The target is an integron gene cassette protein from Alteromonadaceae. The site is a mostly helical surface where acidic side chains lie beside small polar and hydrophobic ones, and the binder is a nanobody (VHH).

Target sequence: MTERKLINELTNVCEAFKTQGNGFIWLTHQGHWRSPDVVAVFTTERQRNNALSDGWDEAFITQVTIALESIKSTPNSIRFDSEEACDKQSQGDWEKHLSKPLYH

Starting nanobody sequence: EVQLVESGGGVVQPGRSLRLSCAASGFTLSDRTMHWVRQAPGKGLEWIGNIARSGKTYYNPSLKSLVTISRDDSTNTLYLQMNSLRAEDTAIYYCARRRRYDSPTPLGYWGKGTLVTVSS

Residues are numbered sequentially along each chain, not by an antibody scheme. In the starting complex, the nanobody's three CDR loops and part of its framework meet the target mainly between Asp54 and Ile66. All structures and outcomes below are model predictions, so experiments could show different effects on binding. Each variant is built on, and compared with, the best design so far, called the parent sequence.

## Variant 1: A52G

Binder Ala52, in CDR2, rests against target Asp54. Removing its methyl group gives a variant that outperforms the parent sequence in silico, and A52G is carried forward. Gly52 only grazes Asp54, so the gain may come from relieved crowding or from backbone angles that glycine adopts more easily.

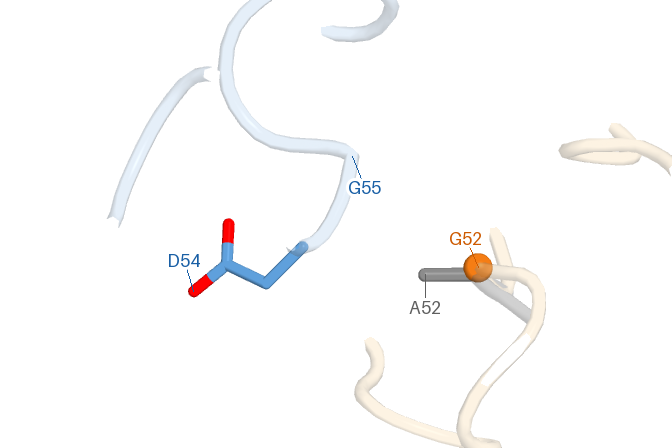
A52G near target Asp54 and Gly55, with the old side chain in gray, the new residue in orange and target residues in blue. Dashes in these pictures mark polar contacts in a single prediction; only those that persist from model to model count as bonds in the text.

## Variant 2: Y101P

Proline replaces binder Tyr101, a CDR3 residue with no persistent target contact. The variant outperforms the parent sequence by a wide margin in silico, and the mutation is retained. Pro101 also stays off the target, but binder Arg98 gains a salt bridge with target Glu58. Proline restricts the backbone and may shape CDR3 so that the arginine reaches its partner.

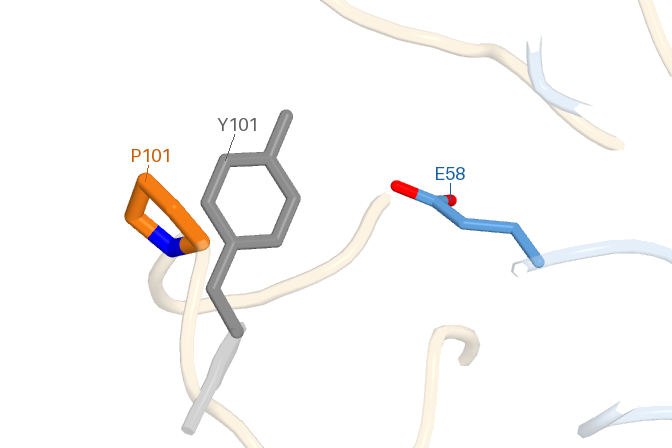
Y101P, shown with target Glu58.

## Variant 3: P106L

Binder Pro106, in CDR3, lies against target Glu58, Ile61 and Thr62 and is changed to leucine. In silico, this variant greatly underperforms the parent sequence, which stays as it is. Leu106 touches the same residues, suggesting that proline supplies a ring shape or backbone constraint that a flexible hydrophobic side chain lacks.

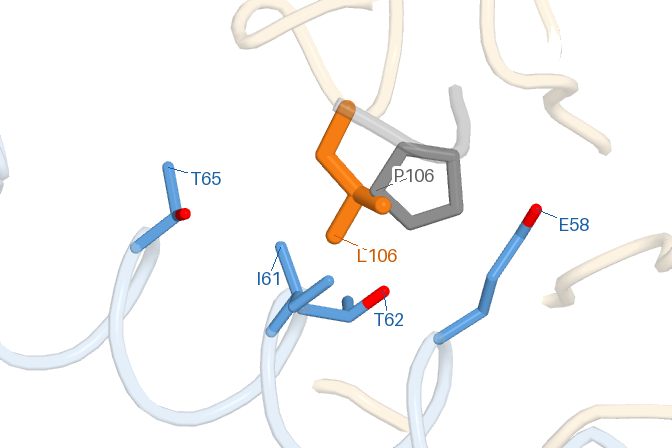
P106L beside target Glu58, Ile61, Thr62 and Thr65.

## Variant 4: W47I

This mutation puts isoleucine in place of the binder's framework Trp47, which covers target Ala59, Thr62 and Gln63. The result severely underperforms in silico, so tryptophan stays. No reliable complex is predicted, leaving the contacts of Ile47 unknown. A small branched side chain probably cannot span the helix face as the broad indole ring does.

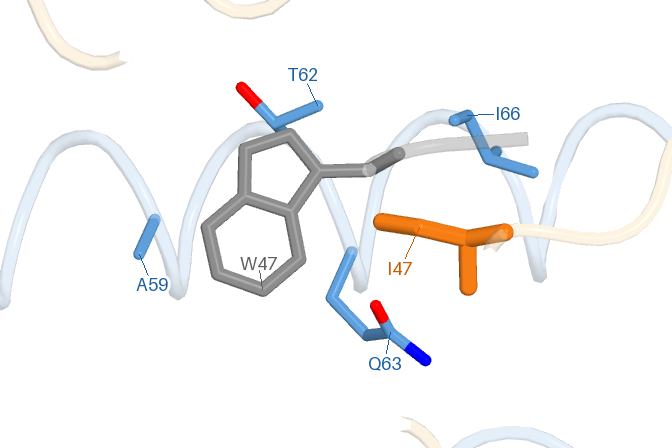
W47I with target Ala59, Thr62, Gln63 and Ile66.

## Variant 5: G52F

Binder Gly52, in only glancing contact with target Asp54, becomes phenylalanine. The variant strongly underperforms the parent sequence in silico and is set aside. Its placement on the target is uncertain, but the earlier preference for glycine over alanine suggests that there is little room here for an aromatic ring.

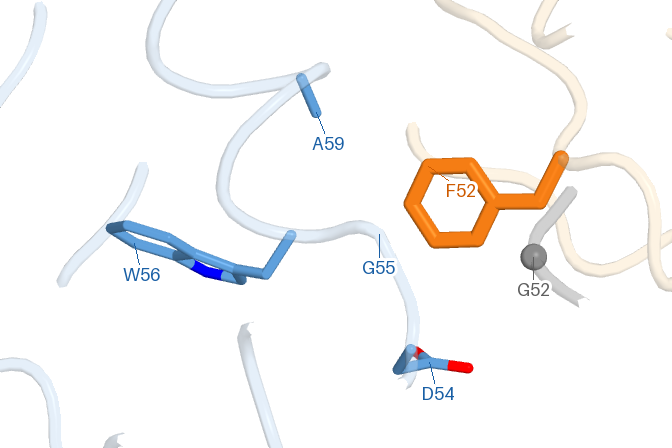
G52F with target Asp54, Gly55, Trp56 and Ala59.

## Variant 6: P106R

Arginine replaces binder Pro106, bringing a positive charge to a position that contacts target Glu58, Ile61 and Thr62. It underperforms by a large margin in silico and is not kept. Arg106 lies against target Thr65 instead and forms no salt bridge with Glu58. A nearby acid apparently does not compensate for losing the fit of the proline ring.

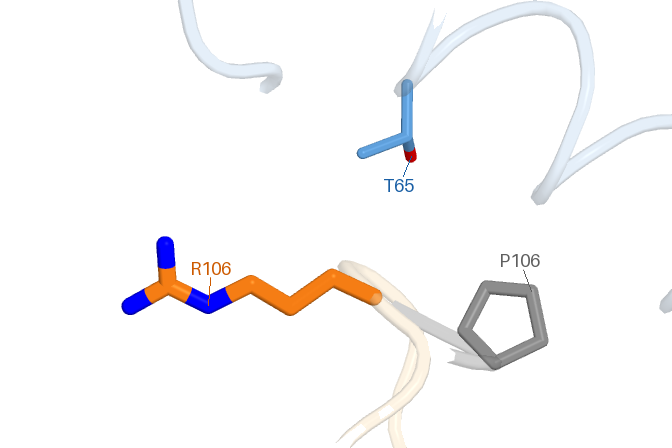
P106R near target Thr65, with the parent binder superimposed on the new pose.

## Variant 7: R98N

Binder Arg98, in CDR3, forms salt bridges with target Asp57 and Glu58 and also packs against the latter. With asparagine here, the design greatly underperforms in silico, and arginine remains. Asn98 still touches Glu58 and hydrogen-bonds to it, but the salt bridges are gone. This acidic patch seems to favor a long, positively charged partner.

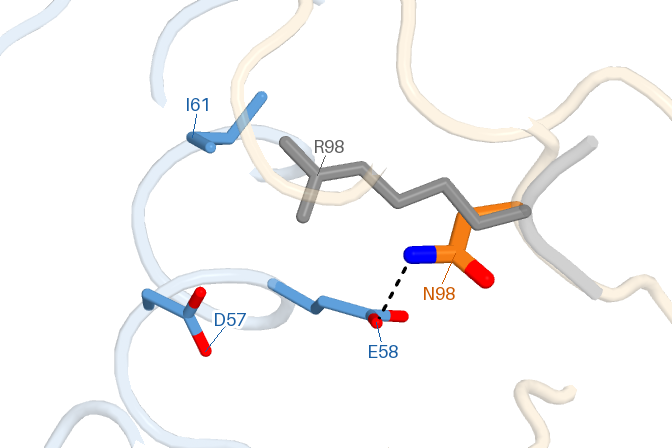
R98N beside target Asp57, Glu58 and Ile61.

## Variant 8: N50Q

Binder Asn50, in CDR2, hydrogen-bonds to the backbone of target Gly55, and glutamine extends its side chain by one methylene. The variant heavily underperforms in silico and is dropped. Gln50 keeps that bond, adds another to the backbone of target Ala59 and packs against that residue. Binder Thr33 gains a hydrogen bond to target Glu58, while binder His35 and Val37 reach target Thr62 and Ile66, respectively. These added contacts do not explain the outcome, although the longer side chain may fit only with strain.

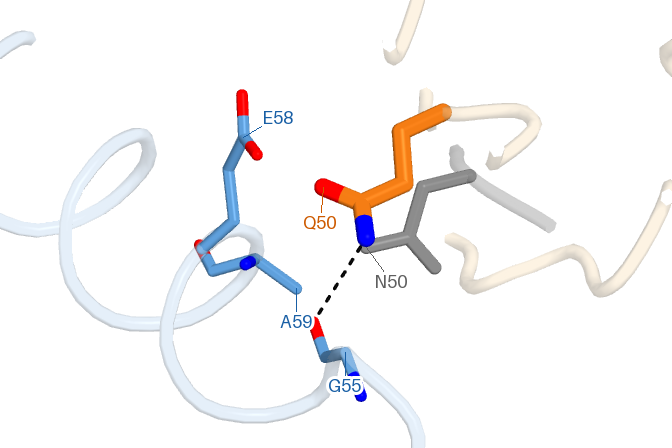
N50Q with target Gly55, Glu58 and Ala59.

## Variant 9: R98Y

Tyrosine takes the place of binder Arg98, the salt-bridge partner of target Asp57 and Glu58. In silico, the variant underperforms the parent sequence and is not adopted. Tyr98 packs against target Glu58 and Ile61 and hydrogen-bonds to the Glu58 backbone and to both the backbone and side chain of Thr62. These contacts may partly offset the missing charge, which would fit a smaller setback than with asparagine.

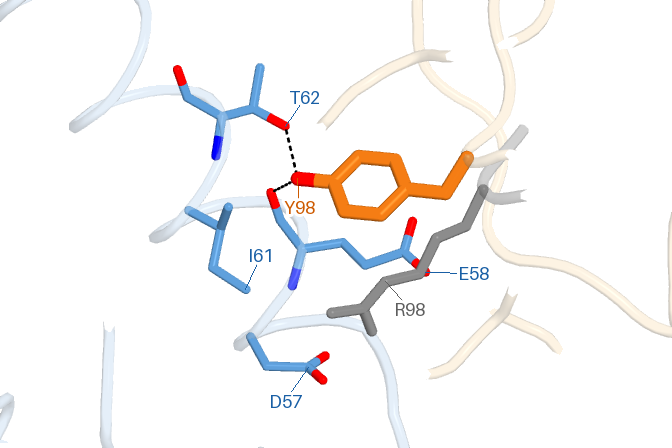
R98Y beside target Asp57, Glu58, Ile61 and Thr62.

## Variant 10: P104V

Binder Pro104, in CDR3, just brushes target Ile61 and is mutated to valine. The variant performs about as well as the parent sequence in silico, and proline is kept. Val104 is similarly marginal in its contact with Ile61, so this peripheral position appears to accept either residue.

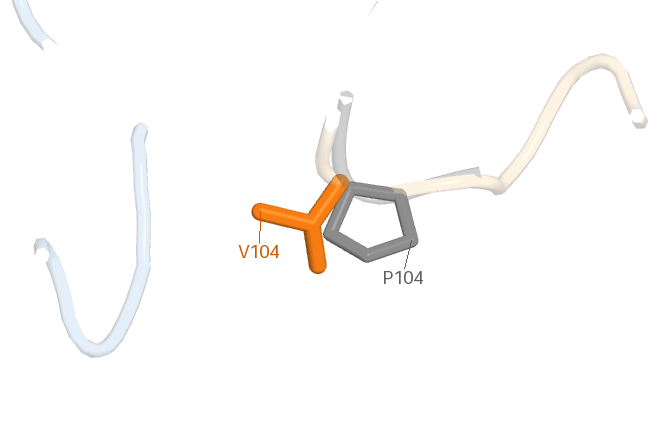
P104V, with no target residue near enough to be shown.

## Variant 11: P106H

Histidine is substituted for binder Pro106, which sits on target Glu58, Ile61 and Thr62. This design underperforms sharply in silico, leaving the parent sequence unchanged. His106 loses that packing and only skims target Thr65. Its polar ring probably reproduces neither the compact nonpolar surface of proline nor its hold on the backbone.

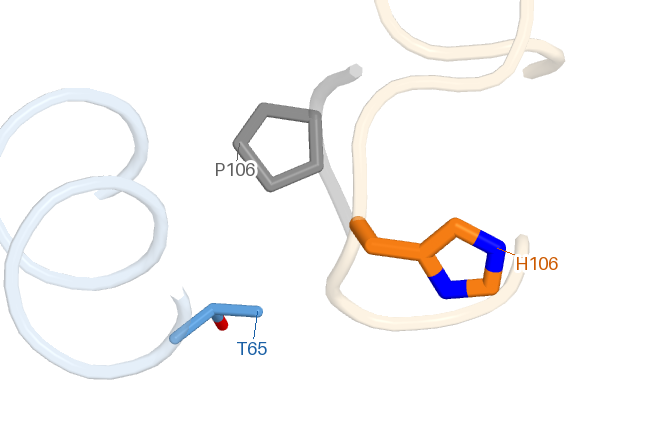
P106H near target Thr65, with the parent binder overlaid on the new pose.

## Variant 12: P106F

Binder Pro106 is next exchanged for phenylalanine, altering the same contact with target Glu58, Ile61 and Thr62. The variant underperforms in silico and is not retained. Phe106 remains against Glu58 and Ile61 but loses Thr62. The penalty is milder than with leucine, arginine or histidine, perhaps because a flat nonpolar ring partly imitates the packing of proline.

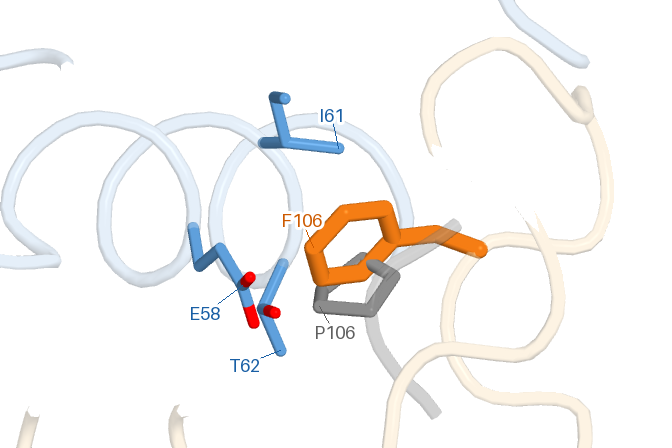
P106F beside target Glu58, Ile61 and Thr62.

## Variant 13: S54K

Binder Ser54, a CDR2 residue without a consistent target contact, becomes lysine. In silico, the variant outperforms the parent sequence and replaces it. Lys54 makes no consistent contact either, so direct interactions do not account for the gain. One possibility is longer-range attraction between the added positive charge and the acidic site.

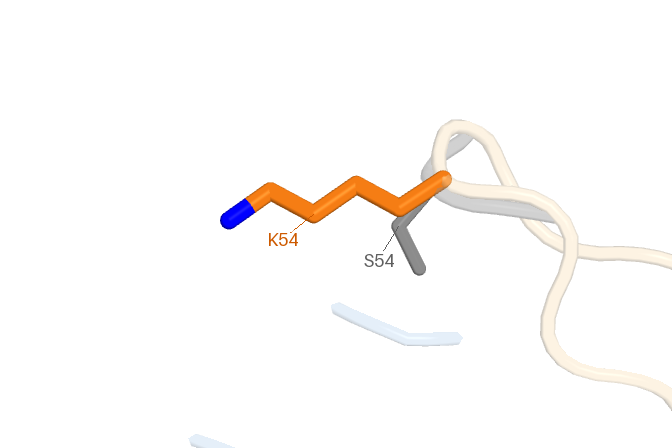
S54K, with no target residue close enough to appear.

## Variant 14: N50S

Serine shortens binder Asn50, which hydrogen-bonds to the backbone of target Gly55. The variant greatly underperforms the new parent sequence in silico and is discarded. Ser50 loses the bond and rests against target Ala59, and the nanobody shifts on the target. Binder His35 trades its hydrogen bond to target Glu58 for bonding and packing with Thr62, binder Trp47 reaches target Phe17, and binder Pro106 leaves Glu58. Together with N50Q, this suggests that asparagine has the length needed to hold the interface in register.

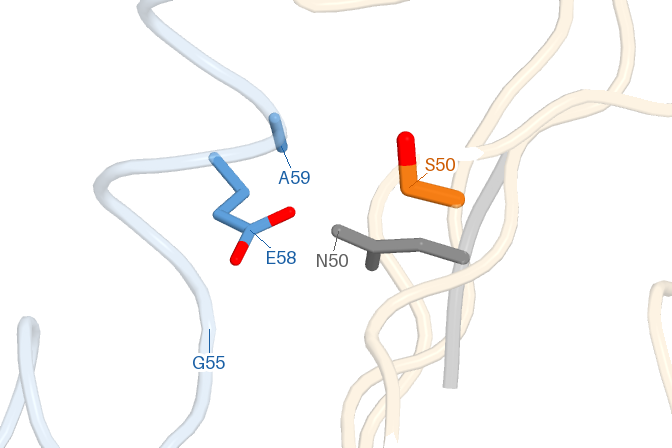
N50S with target Gly55, Glu58 and Ala59.

## Variant 15: L29F

Binder Leu29, in CDR1, has no lasting contact with the target. Changing it to phenylalanine yields a design that underperforms in silico, so leucine stays. Phe29 likewise remains off the target, but binder Pro106 loses its packing against target Glu58. The larger ring may disturb the nanobody's internal packing and move the loops indirectly.

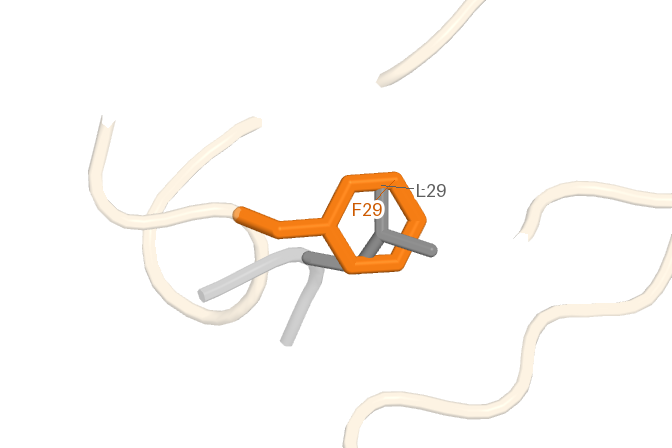
L29F, with no target residue near enough to be drawn.

## Variant 16: P106L

Leucine again replaces binder Pro106, now in the parent sequence carrying S54K, where the proline contacts target Glu58 and Ile61. The variant underperforms by a wide margin in silico and is not carried forward. Leu106 lies against target Ile61, Thr62 and Thr65, and binder Arg53 loses its hydrogen bond to the backbone of target Ser53. The preference for proline holds in both backgrounds, consistent with a role in shaping CDR3.

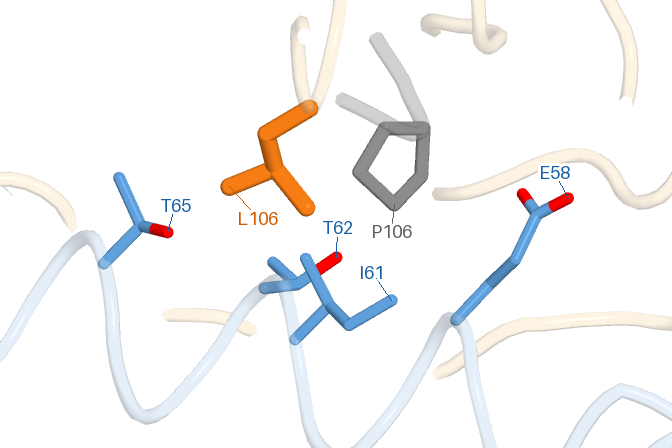
P106L with target Glu58, Ile61, Thr62 and Thr65.

## Variant 17: G52E

Glutamate is introduced at binder Gly52, which lightly touches target Asp54. In silico, the design severely underperforms, and glycine is retained. The variant cannot be placed on the target with confidence. Repulsion from Asp54 could contribute, but neutral phenylalanine also fares poorly, making size or backbone geometry the more general explanation.

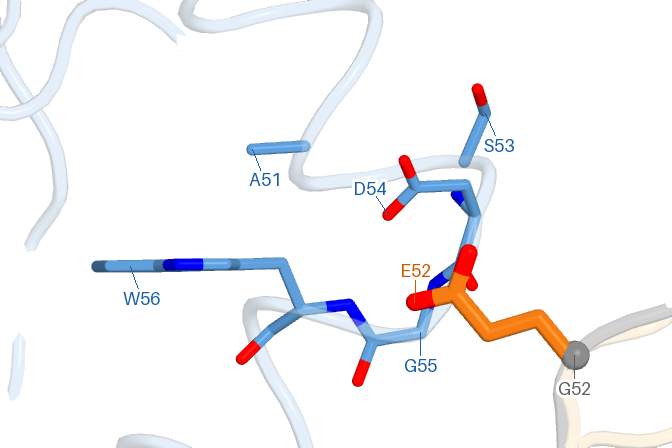
G52E superimposed on the parent pose, near target Ser53, Asp54, Gly55 and Trp56.

## Variant 18: L107N

Binder Leu107, in CDR3, packs against target Thr62 and is replaced by the similarly sized but polar asparagine. This variant strongly underperforms in silico and is set aside. Asn107 has no stable target contact, and neighboring Pro106 comes away from target Glu58 and Ile61, although the backbone of binder Pro104 gains a hydrogen bond to target Thr65. The nonpolar leucine probably helps seat this part of CDR3 on the helix.

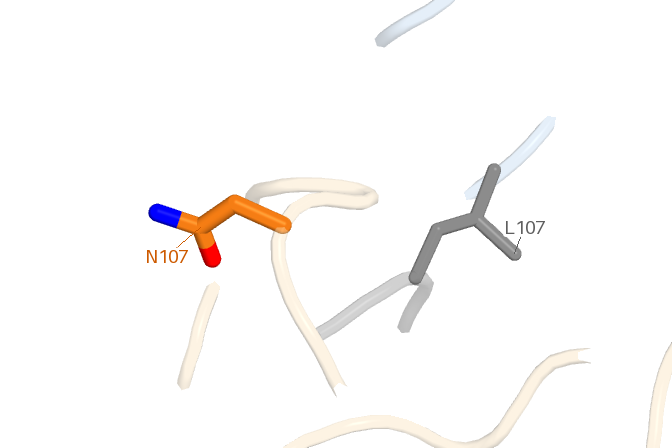
L107N with the parent binder overlaid on the new pose and no target residue close enough to show.

## Variant 19: G52K

Lysine replaces binder Gly52, placing a positive charge at its marginal contact with target Asp54. The result greatly underperforms the parent sequence in silico and is not kept. No dependable binding arrangement emerges. Since aromatic, acidic and basic residues all fare poorly, and even alanine trails glycine, the constraint is likely space or backbone conformation rather than charge.

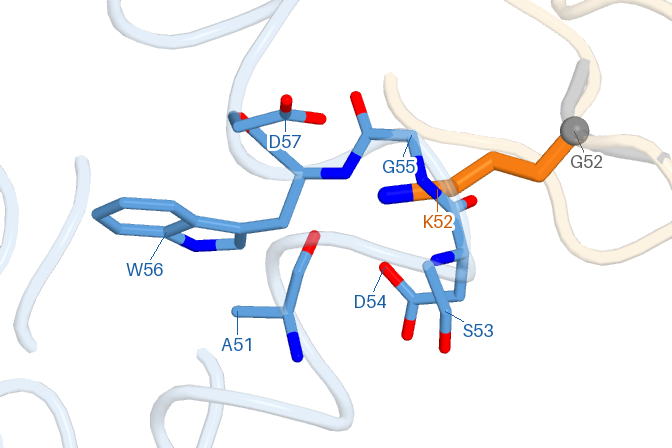
G52K superimposed on the parent pose, near target Ser53, Asp54, Gly55, Trp56 and Asp57.

## The resulting design

The best design combines A52G+Y101P+S54K. It far outperforms the starting nanobody in silico, and its interface is predicted with confidence.

Final sequence: EVQLVESGGGVVQPGRSLRLSCAASGFTLSDRTMHWVRQAPGKGLEWIGNIGRKGKTYYNPSLKSLVTISRDDSTNTLYLQMNSLRAEDTAIYYCARRRRPDSPTPLGYWGKGTLVTVSS

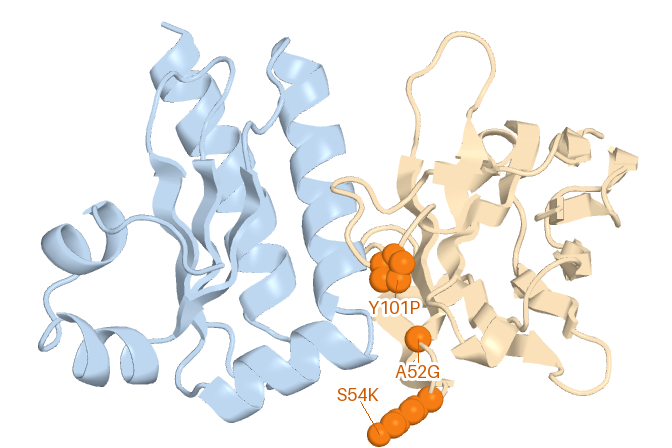
The whole final complex, with the target in pale blue, the binder in pale orange and the mutations A52G+Y101P+S54K as orange spheres.

The predictions favor a binder that meets the target's acidic Asp57 and Glu58 with a long cationic side chain, Arg98, and covers the adjoining helix with nonpolar residues. These are the broad Trp47 over target Ala59, Thr62 and Gln63, the rigid Pro106 on target Glu58 and Ile61, and Leu107 on target Thr62. In CDR2, they favor the short amide of Asn50 against the target Gly55 backbone and no side chain at position 52. Binder Thr33 and His35 also contact target Glu58, binder Lys56 and Tyr58 engage target Asp54, and binder Arg53 bonds to the target Ser53 backbone, although no variant tests these positions.

Away from direct contact, the predictions prefer proline at binder position 101, lysine at 54 and leucine over phenylalanine at 29. They argue against adding bulk at 52, removing the charge at 98, lengthening or shortening Asn50, shrinking Trp47, replacing Pro106 or making position 107 polar, even when the mutation creates new contacts.